# Side-chain swaps at the interface between a minibinder and ThiS

The surface covered by the binder ran across strands of ThiS and their neighbouring loops, from the start of a short helix to the C-terminal tail. This target, a thiamine biosynthesis protein from Luteipulveratus, was paired with a helical minibinder of 90 residues.

Target sequence: MTATILVNGEPARHRPGLTVTELLESRGLQSMSVAVALNGAVVHREEWAGTVVPSGGEVEILTPMQGG

Starting binder: SLEEYIEEYFRELREILRSRENWEEEVRRALRRYGLPSSSFFQALDRIIATSENPREAFLRYLRRARRILRESLRDSSFRAAAERLEAAR

A model of the two together, with the target as the first chain:
């Protein structure tokens, strides 16, 4: 059974030990100032590298940037 | 202030969703008028309309989460600076 998470409401592939930093890197967002929440709780930037996304976790990523 | 701008933005969106029959068009106009920025809201709206049995209610729930996340993330100085820089670039 493949483990999944939700990112912005859409199913995404998951692996044990996945950090918020790694999730952002896989989406090309690691260098951007984005807002991140895991299961309803904000994960501040200094916490990204140390925060593991659990199987079945719900991640919200909000960007303040326009497509410019 | 940025906080006041954000609150007015979410207040208008919630009012549209609670009271307007043609809420989708009205929401898109509000998203463009306020200029606060994130393609995230347009993308969330598109996804919710495509996937939800009750899009109005689903977008209201999304907005409640989004407002909280944005407000709490302003404590993060890098996120706040990014939001302020976007505003200043107008």
């Amino acid at each position: 059974m493949t483990a999944t998470i939700l990112v912005n409401g859409e199913p995404a592939r998951h692996r044990p030990g996945l950090t918020v930093t790694e999730l952002l890197e896989s989406r090309g967002l690691q260098s951007m100032s984005v807002a991140v929440a895991l299961n309803g709780a904000v994960v501040h930037r200094e916490e990204w590298a140390g925060t593991v996304v659990p199987s079945g976790g719900e991640v919200e990523i909000l960007t303040p940037m326009q497509g410019g | 202030s940025l906080e006041e701008y954000i609150e007015e933005y979410f207040r208008e969106l919630r009012e549209i969703l609670r009271s307007r029959e043609n809420w989708e068009e009205e929401v898109r106009r509000a998203l463009r008028r306020y200029g606060l920025p994130s393609s995230s809201f347009f993308q969330a709206l598109d996804r919710i309309i495509a996937t939800s049995e009750n899009p109005r209610e689903a977008f209201l729930r999304y907005l409640r989460r989004a407002r909280r996340i944005l407000r709490e993330s302003l404590r993060d100085s890098s996120f706040r600076a990014a939001a302020e820089r976007l505003e200043a670039a107008r």

All structures were computed, so every effect on binding is a prediction and not a measurement.

Binder helix 4 initially lay over target Ala35, Ala37, Val42 and Leu62, while helices 3 and 5 met the tail. Each mutant was built from the best design so far and compared with it. Residues belong to the binder unless introduced as the target's.

## 1. Gly35Asp/Tyr62Gln/Glu72Lys

Glu72 rested on target Val42, while Gly35 and Tyr62 only grazed ThiS. Predicted binding was greatly reduced, and no reliable pose emerged. The charge reversal at position 72 may have contributed, but it was not tested alone.

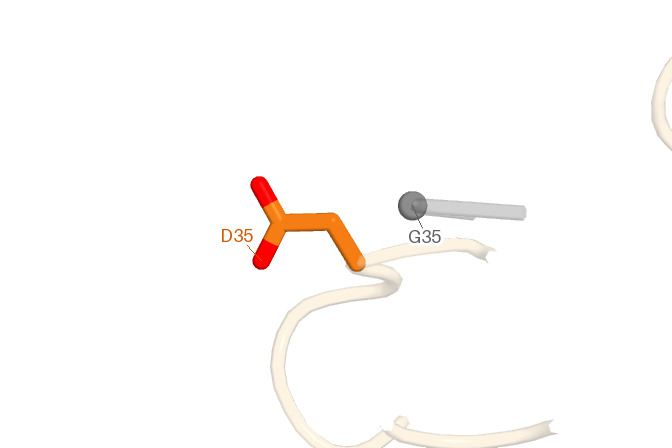
Gly35Asp overlaid on the earlier pose, with old side chains gray and new ones orange; target residues, otherwise blue, are too distant to appear. Each close-up shows one of several predicted models, with close polar atoms joined by dashes; the text goes by what most predictions agree on, which may be fewer bonds.

## 2. Gly35Leu/Pro37His/Arg47His/Glu72Leu

Gly35 and Pro37 skirted the target's tail, Arg47 hydrogen-bonded to the backbone of target Asn8, and Glu72 met target Val42. The modelled interface deteriorated sharply, leaving the binder's placement uncertain. Larger loop residues may have crowded the tail, and histidine lacks arginine's reach.

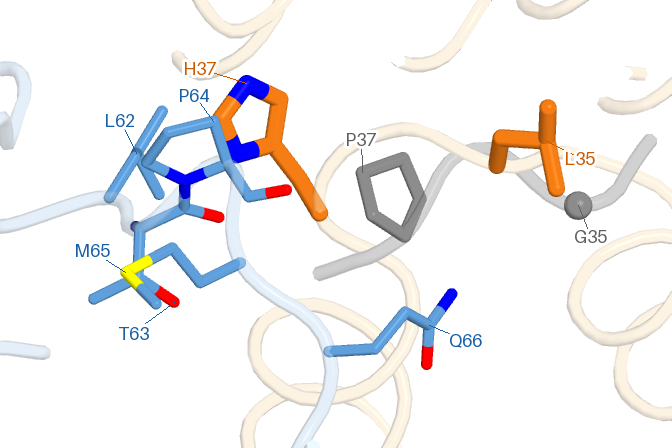
Pro37His and Gly35Leu on the earlier pose, beside target Leu62 through Gln66.

## 3. Ile69Leu/Glu72Met/Arg75Phe/Ala83Gly

Ile69 sat among target Ala37, Val42, Glu60 and Leu62. Glu72 and Arg75 met target Val42 and His44 respectively, and Ala83 brushed target Pro64. Predicted binding fell steeply, with no dependable pose. Altered packing along helix 4, or glycine loosening helix 5, could have been responsible.

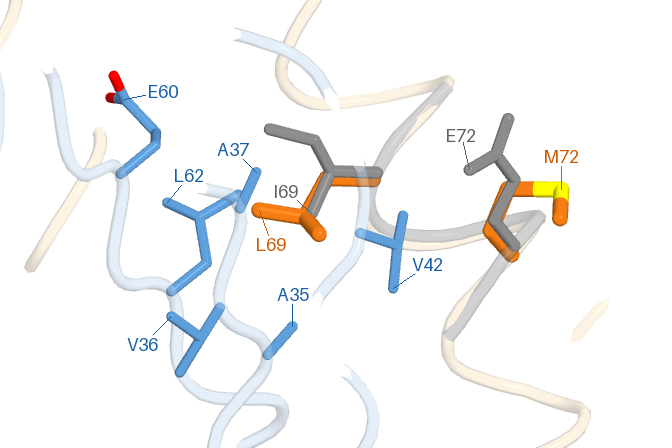
Ile69Leu and Glu72Met near target Ala37, Val42, Glu60 and Leu62.

## 4. Arg65Lys/Arg68His/Asp76Arg/Phe79Glu

Arg65 formed a salt bridge with target Glu60, while Arg68 and Asp76 hydrogen-bonded to the target backbone at Gly40 and Arg45. Phe79 covered target Val34, Ala35 and Pro64. The modelled interface deteriorated severely, and the binder could not be placed reliably. Putting a charge on Phe79's nonpolar patch was one plausible cause.

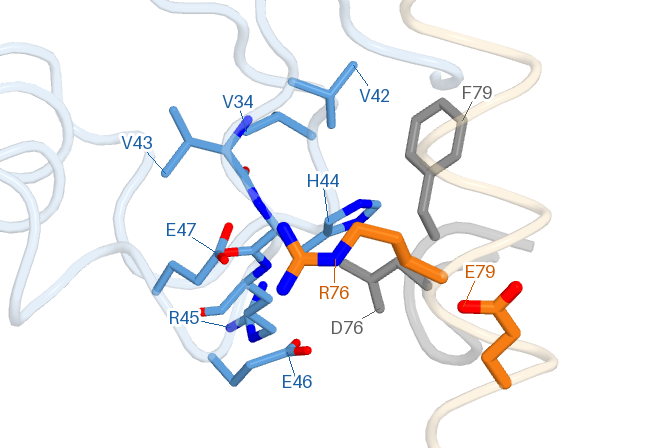
Asp76Arg and Phe79Glu on the earlier pose, near target Val34, His44 and Arg45.

## 5. Ser39Asn/Ser40Leu/Ile69Leu/Phe79Leu

Ser39 grazed target Thr63, Ser40 hydrogen-bonded to its backbone, and Ile69 and Phe79 supplied nonpolar packing. A large reduction in predicted binding followed, without a trustworthy pose. Leucine has neither serine's hydroxyl nor phenylalanine's flat ring, and either loss may have mattered.

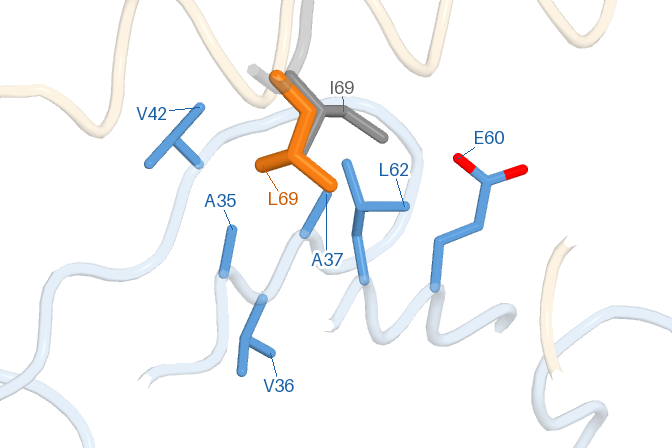
Ile69Leu among target Ala37, Val42, Glu60 and Leu62.

## 6. Ser38Thr/Ser73Trp/Ser78Glu/Ala82Thr

Ser38 hydrogen-bonded to target Thr63, and Ser78 lay near target Ser33 and Arg45. Ser73 and Ala82 fitted against target Ala35 and Pro64 respectively. Predicted binding was much reduced. No clear pose remained, perhaps because tryptophan could not fit a space that had held serine.

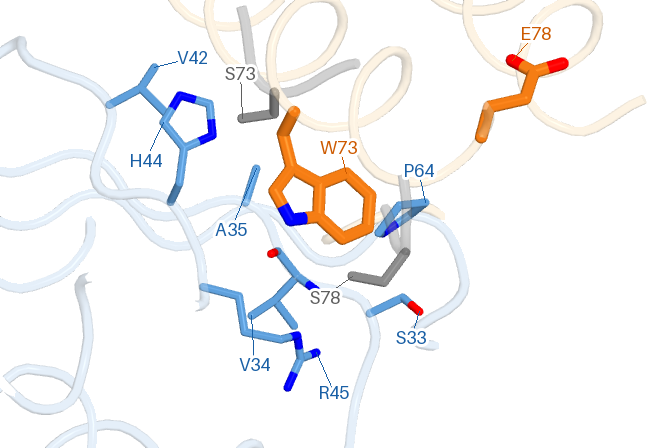
Ser73Trp and Ser78Glu near target Ser33, Ala35 and Arg45.

## 7. Pro37Gly/Ser39Gly/Phe42Leu/Asn54Asp

Pro37 and Ser39 lightly touched the target's tail, whereas Phe42 and Asn54 made no lasting contact. The modelled interface improved, and all four swaps were carried forward. Gly37 formed a backbone-to-backbone hydrogen bond with target Pro64, and Gly39 brushed target Met65 and Gly67. Replacing proline frees a backbone NH, which plausibly helped, although that swap was not isolated.

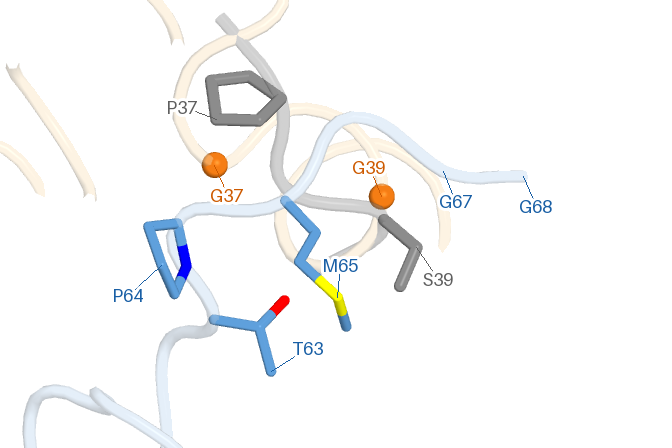
Pro37Gly and Ser39Gly beside target Thr63, Pro64 and Met65, with the old binder overlaid on the new pose.

## 8. Arg32Lys/Leu36Val/Phe79Trp

Arg32 made a backbone hydrogen bond to target Gln66, and both Leu36 and Phe79 leaned on target Pro64. Predicted binding dropped sharply. Val36 and Trp79 kept that packing, and the larger ring also reached target Ser33, but the hydrogen bonds from positions 32 and 76 disappeared. Despite a new bond from Gly37 to target Thr63, the added bulk may have unsettled the fit.

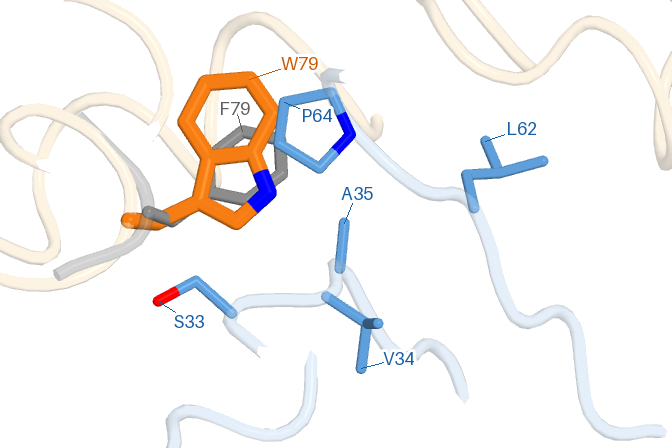
Phe79Trp against target Ser33, Val34, Ala35 and Pro64.

## 9. Leu36Ala/Gly39Asp/Phe79Met

Leu36 and Phe79 both contacted target Pro64, with Gly39 near the tail. The modelled interface deteriorated greatly. Ala36 and Met79 lost that proline, the binder shifted, and Arg75 left target His44 and Glu46. Packing from positions 36 and 79 probably helped set the binder's orientation.

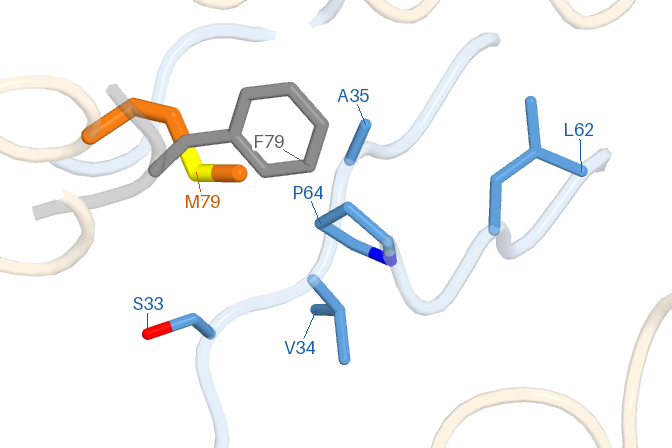
Phe79Met near target Ser33, Val34 and Pro64.

## 10. Gly35Asn/Gly39Ala/Ile69Arg

Both glycines bordered the target's tail, and Ile69 occupied the largely nonpolar patch around target Ala37. Predicted binding was severely reduced, with no credible pose. Burying arginine's charge was probably costly, even with target Glu60 nearby.

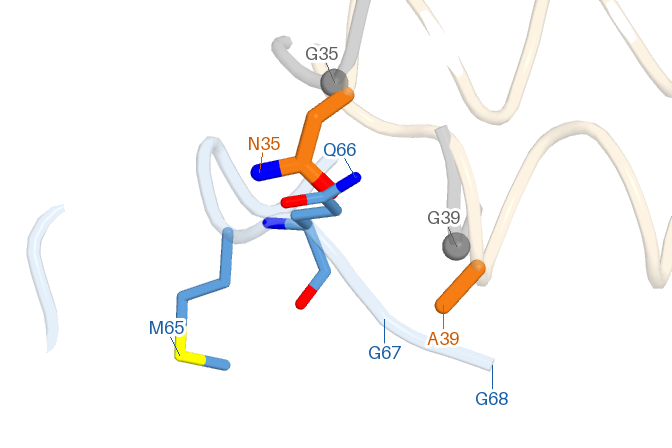
Gly35Asn and Gly39Ala on the earlier pose, beside target Met65 through Gly68.

## 11. Leu42Val/Ile69Val/Leu86Ile

Leu42 had no regular partner, Ile69 filled its patch, and Leu86 lay on target Met65. Predicted binding was essentially unchanged, and the swaps were not kept. Val69 retained only target Val42, while Ile86 skimmed the tail. Valine may have been tolerated because it shares isoleucine's branching near the backbone.

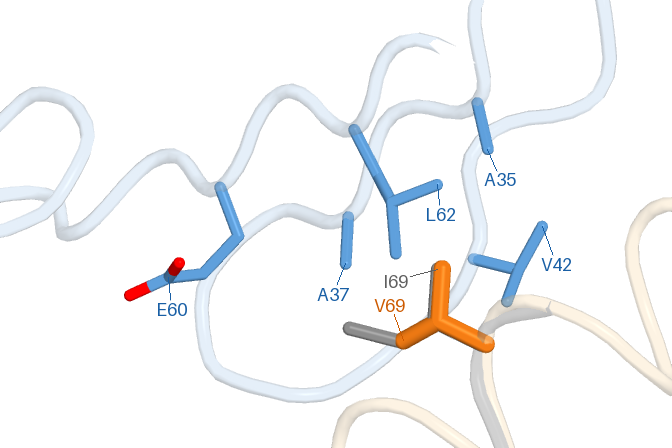
Ile69Val near target Ala37, Val42 and Leu62.

## 12. Arg47Lys/Arg68Val/Arg75Asp

Arg47 and Arg68 bonded to the target backbone at Asn8 and Gly40. Arg75 lay against target His44 and paired with target Glu46. The modelled interface deteriorated. Lys47 gained a salt bridge to target Glu10, but Val68 lost contact, Asp75 had no salt bridge, and Asp76 released target Arg45. Repulsion between Asp75 and target Glu46 was a likely contributor.

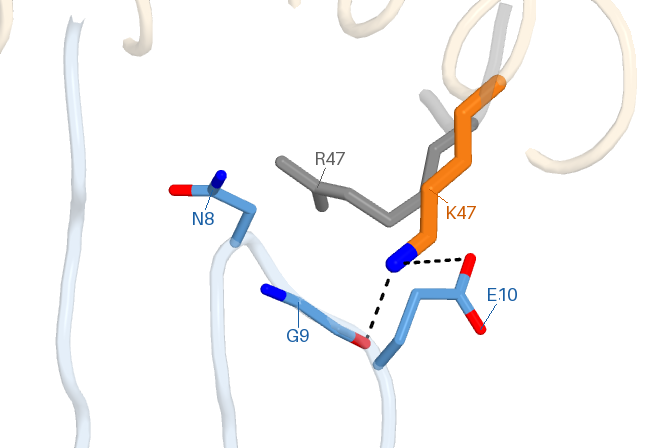
Arg47Lys beside target Asn8, Gly9 and Glu10.

## 13. Gly35Ala/Tyr62Asn/Ile69Tyr

Gly35 and Tyr62 made glancing contacts, whereas Ile69 was closely packed. This mutant reduced predicted binding, even though Tyr69 kept isoleucine's partners, reached target Gly40 and hydrogen-bonded to target Glu60. The contacts did not explain the loss, which could have come from any of the swaps.

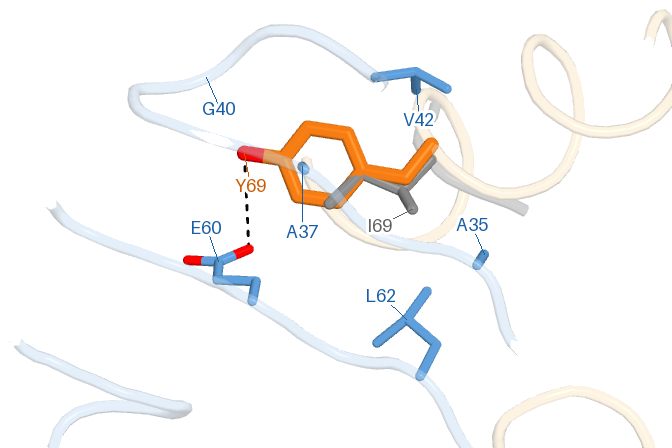
Ile69Tyr among target Ala37, Gly40, Val42, Glu60 and Leu62.

## 14. Arg68Val/Leu70Val/Ser78Met/Leu86Glu

Arg68 and Ser78 hydrogen-bonded to target Gly40 and Ser33, while Leu70 and Leu86 met target Leu62 and Met65. The modelled interface was about as good as before, and the mutant was set aside. Val68 lost its bond, Met78 added packing against target Arg45, and Glu86 still touched target Met65. Arg68 thus appeared replaceable, though gains may have offset losses.

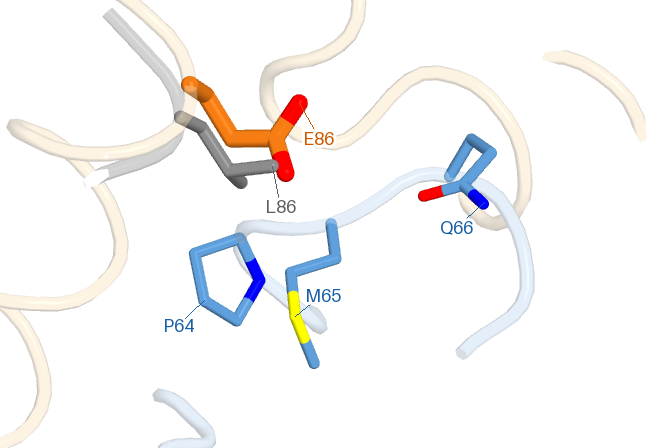
Leu86Glu beside target Pro64, Met65 and Gln66.

## 15. Gly35Tyr/Gly37Tyr/Phe79Glu

Gly35 skirted the tail, Gly37 bonded to target Pro64, and Phe79 covered its nonpolar patch. Predicted binding was reduced. Tyr37 lay along target Leu62, Thr63 and Pro64 without the backbone bond, Glu79 made no stable contact, and Arg75 lost its partners. The new packing apparently could not repay these losses.

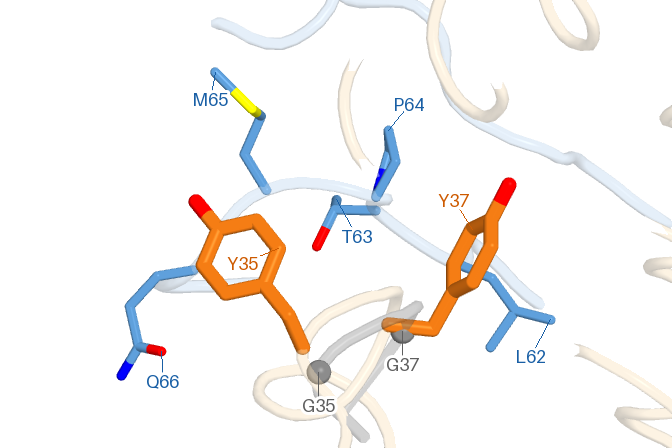
Gly37Tyr and Gly35Tyr along target Leu62 through Gln66.

## 16. Val27Ala/Ser38Ala/Leu86Ile

Val27 had no steady partner, Ser38 now only grazed the tail, and Leu86 touched target Met65. Predicted binding was improved, making this the best design so far. Ala38 settled against target Gln66, and Ile86 covered target Pro64 and Met65, although Asp76 lost its bond to target Arg45. Closer tail packing probably helped, but Leu86Ile had brought no net gain in mutant 11.

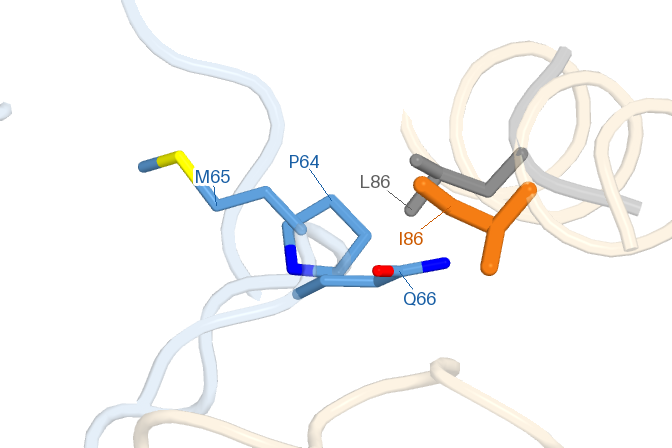
Leu86Ile beside target Pro64, Met65 and Gln66.

## 17. Leu36Met/Arg47Phe/Ser73Ala/Ser78Thr

Leu36 met target Pro64, Arg47 bonded to target Asn8, Ser73 made light contact, and Ser78 bonded to target Ser33 and Arg45. The modelled interface deteriorated sharply. Phe47 spread over target Gly9, Glu10 and Pro11, Thr78 disengaged, and Gly37 and Ser40 lost their hydrogen bonds to the tail. New contacts, including a salt bridge from Arg65 to target Glu58, seemingly could not replace those bonds.

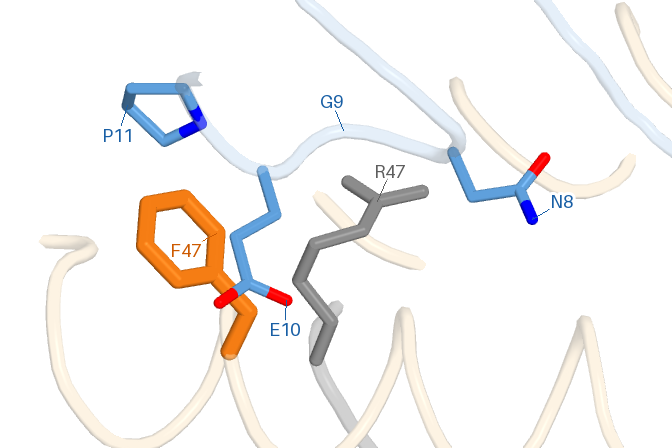
Arg47Phe near target Asn8 through Pro11.

## 18. Arg32Gln/Gly37Ala/Arg75Lys/Ala82Gln

Arg32 brushed target Gln66, Gly37 and Ala82 engaged target Pro64, and Arg75 met target His44 and Glu46. Predicted binding held roughly level, so nothing was carried forward. Ala37 preserved the backbone bond, suggesting that glycine itself was not required. Lys75 and Gln82 kept their packing, though the salt bridge was lost.

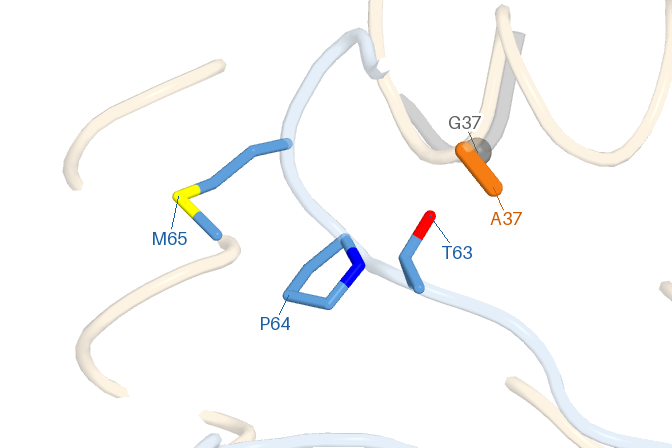
Gly37Ala beside target Thr63, Pro64 and Met65.

## 19. Leu2Ile/Ser19Thr/Ile49Leu/Arg90Gln

None of the original residues touched ThiS consistently. The modelled interface improved, and the swaps were kept. The replacements made no steady contact either, but Asp76 regained its hydrogen bond to the backbone of target Arg45. The effect was presumably indirect, and the contacts did not reveal its source.

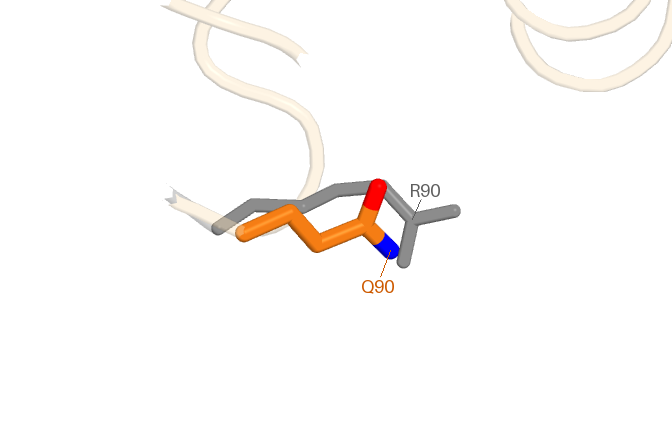
Arg90Gln, with no target residue near enough to draw.

## The resulting design

Mutant 19 was the best overall, with predicted binding greatly improved over the start. It combined the swaps of mutants 7, 16 and 19.

Final binder: SIEEYIEEYFRELREILRTRENWEEEARRALRRYGLGAGSFLQALDRILATSEDPREAFLRYLRRARRILRESLRDSSFRAAAERIEAAQ

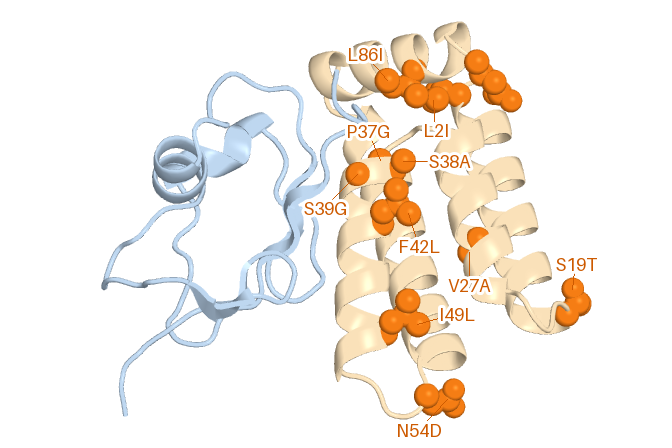
The final complex, with ThiS pale blue, the binder pale orange and side chains that differ from the start as orange spheres.

## What ThiS wants from a binder

Because swaps always came in groups, the preferences at single positions are inferences. The predictions favored two nonpolar anchors: isoleucine, or at little apparent cost valine, at position 69 over the patch around target Val42 and Leu62, and phenylalanine at 79 against target Val34, Ala35 and Pro64.

Along the target's tail, they favored glycine or alanine at 37 for a backbone bond to target Pro64, and serine at 40 for bonds to target Thr63. Leu36, Ala82 and Ile86 enclosed that same proline. At the edges, the preferred designs kept Arg47 by target Gly9, arginine or lysine at 75 by target His44, and Asp76 by target Arg45.

The predictions argued against charge or extra bulk at either anchor, an acid at 75 and large residues at 37. Every mutant that replaced Gly35, Arg47, Glu72 or Phe79 also fared worse. Added contacts alone did not ensure better predicted binding, and the favored designs kept both anchors while fitting closely around the tail.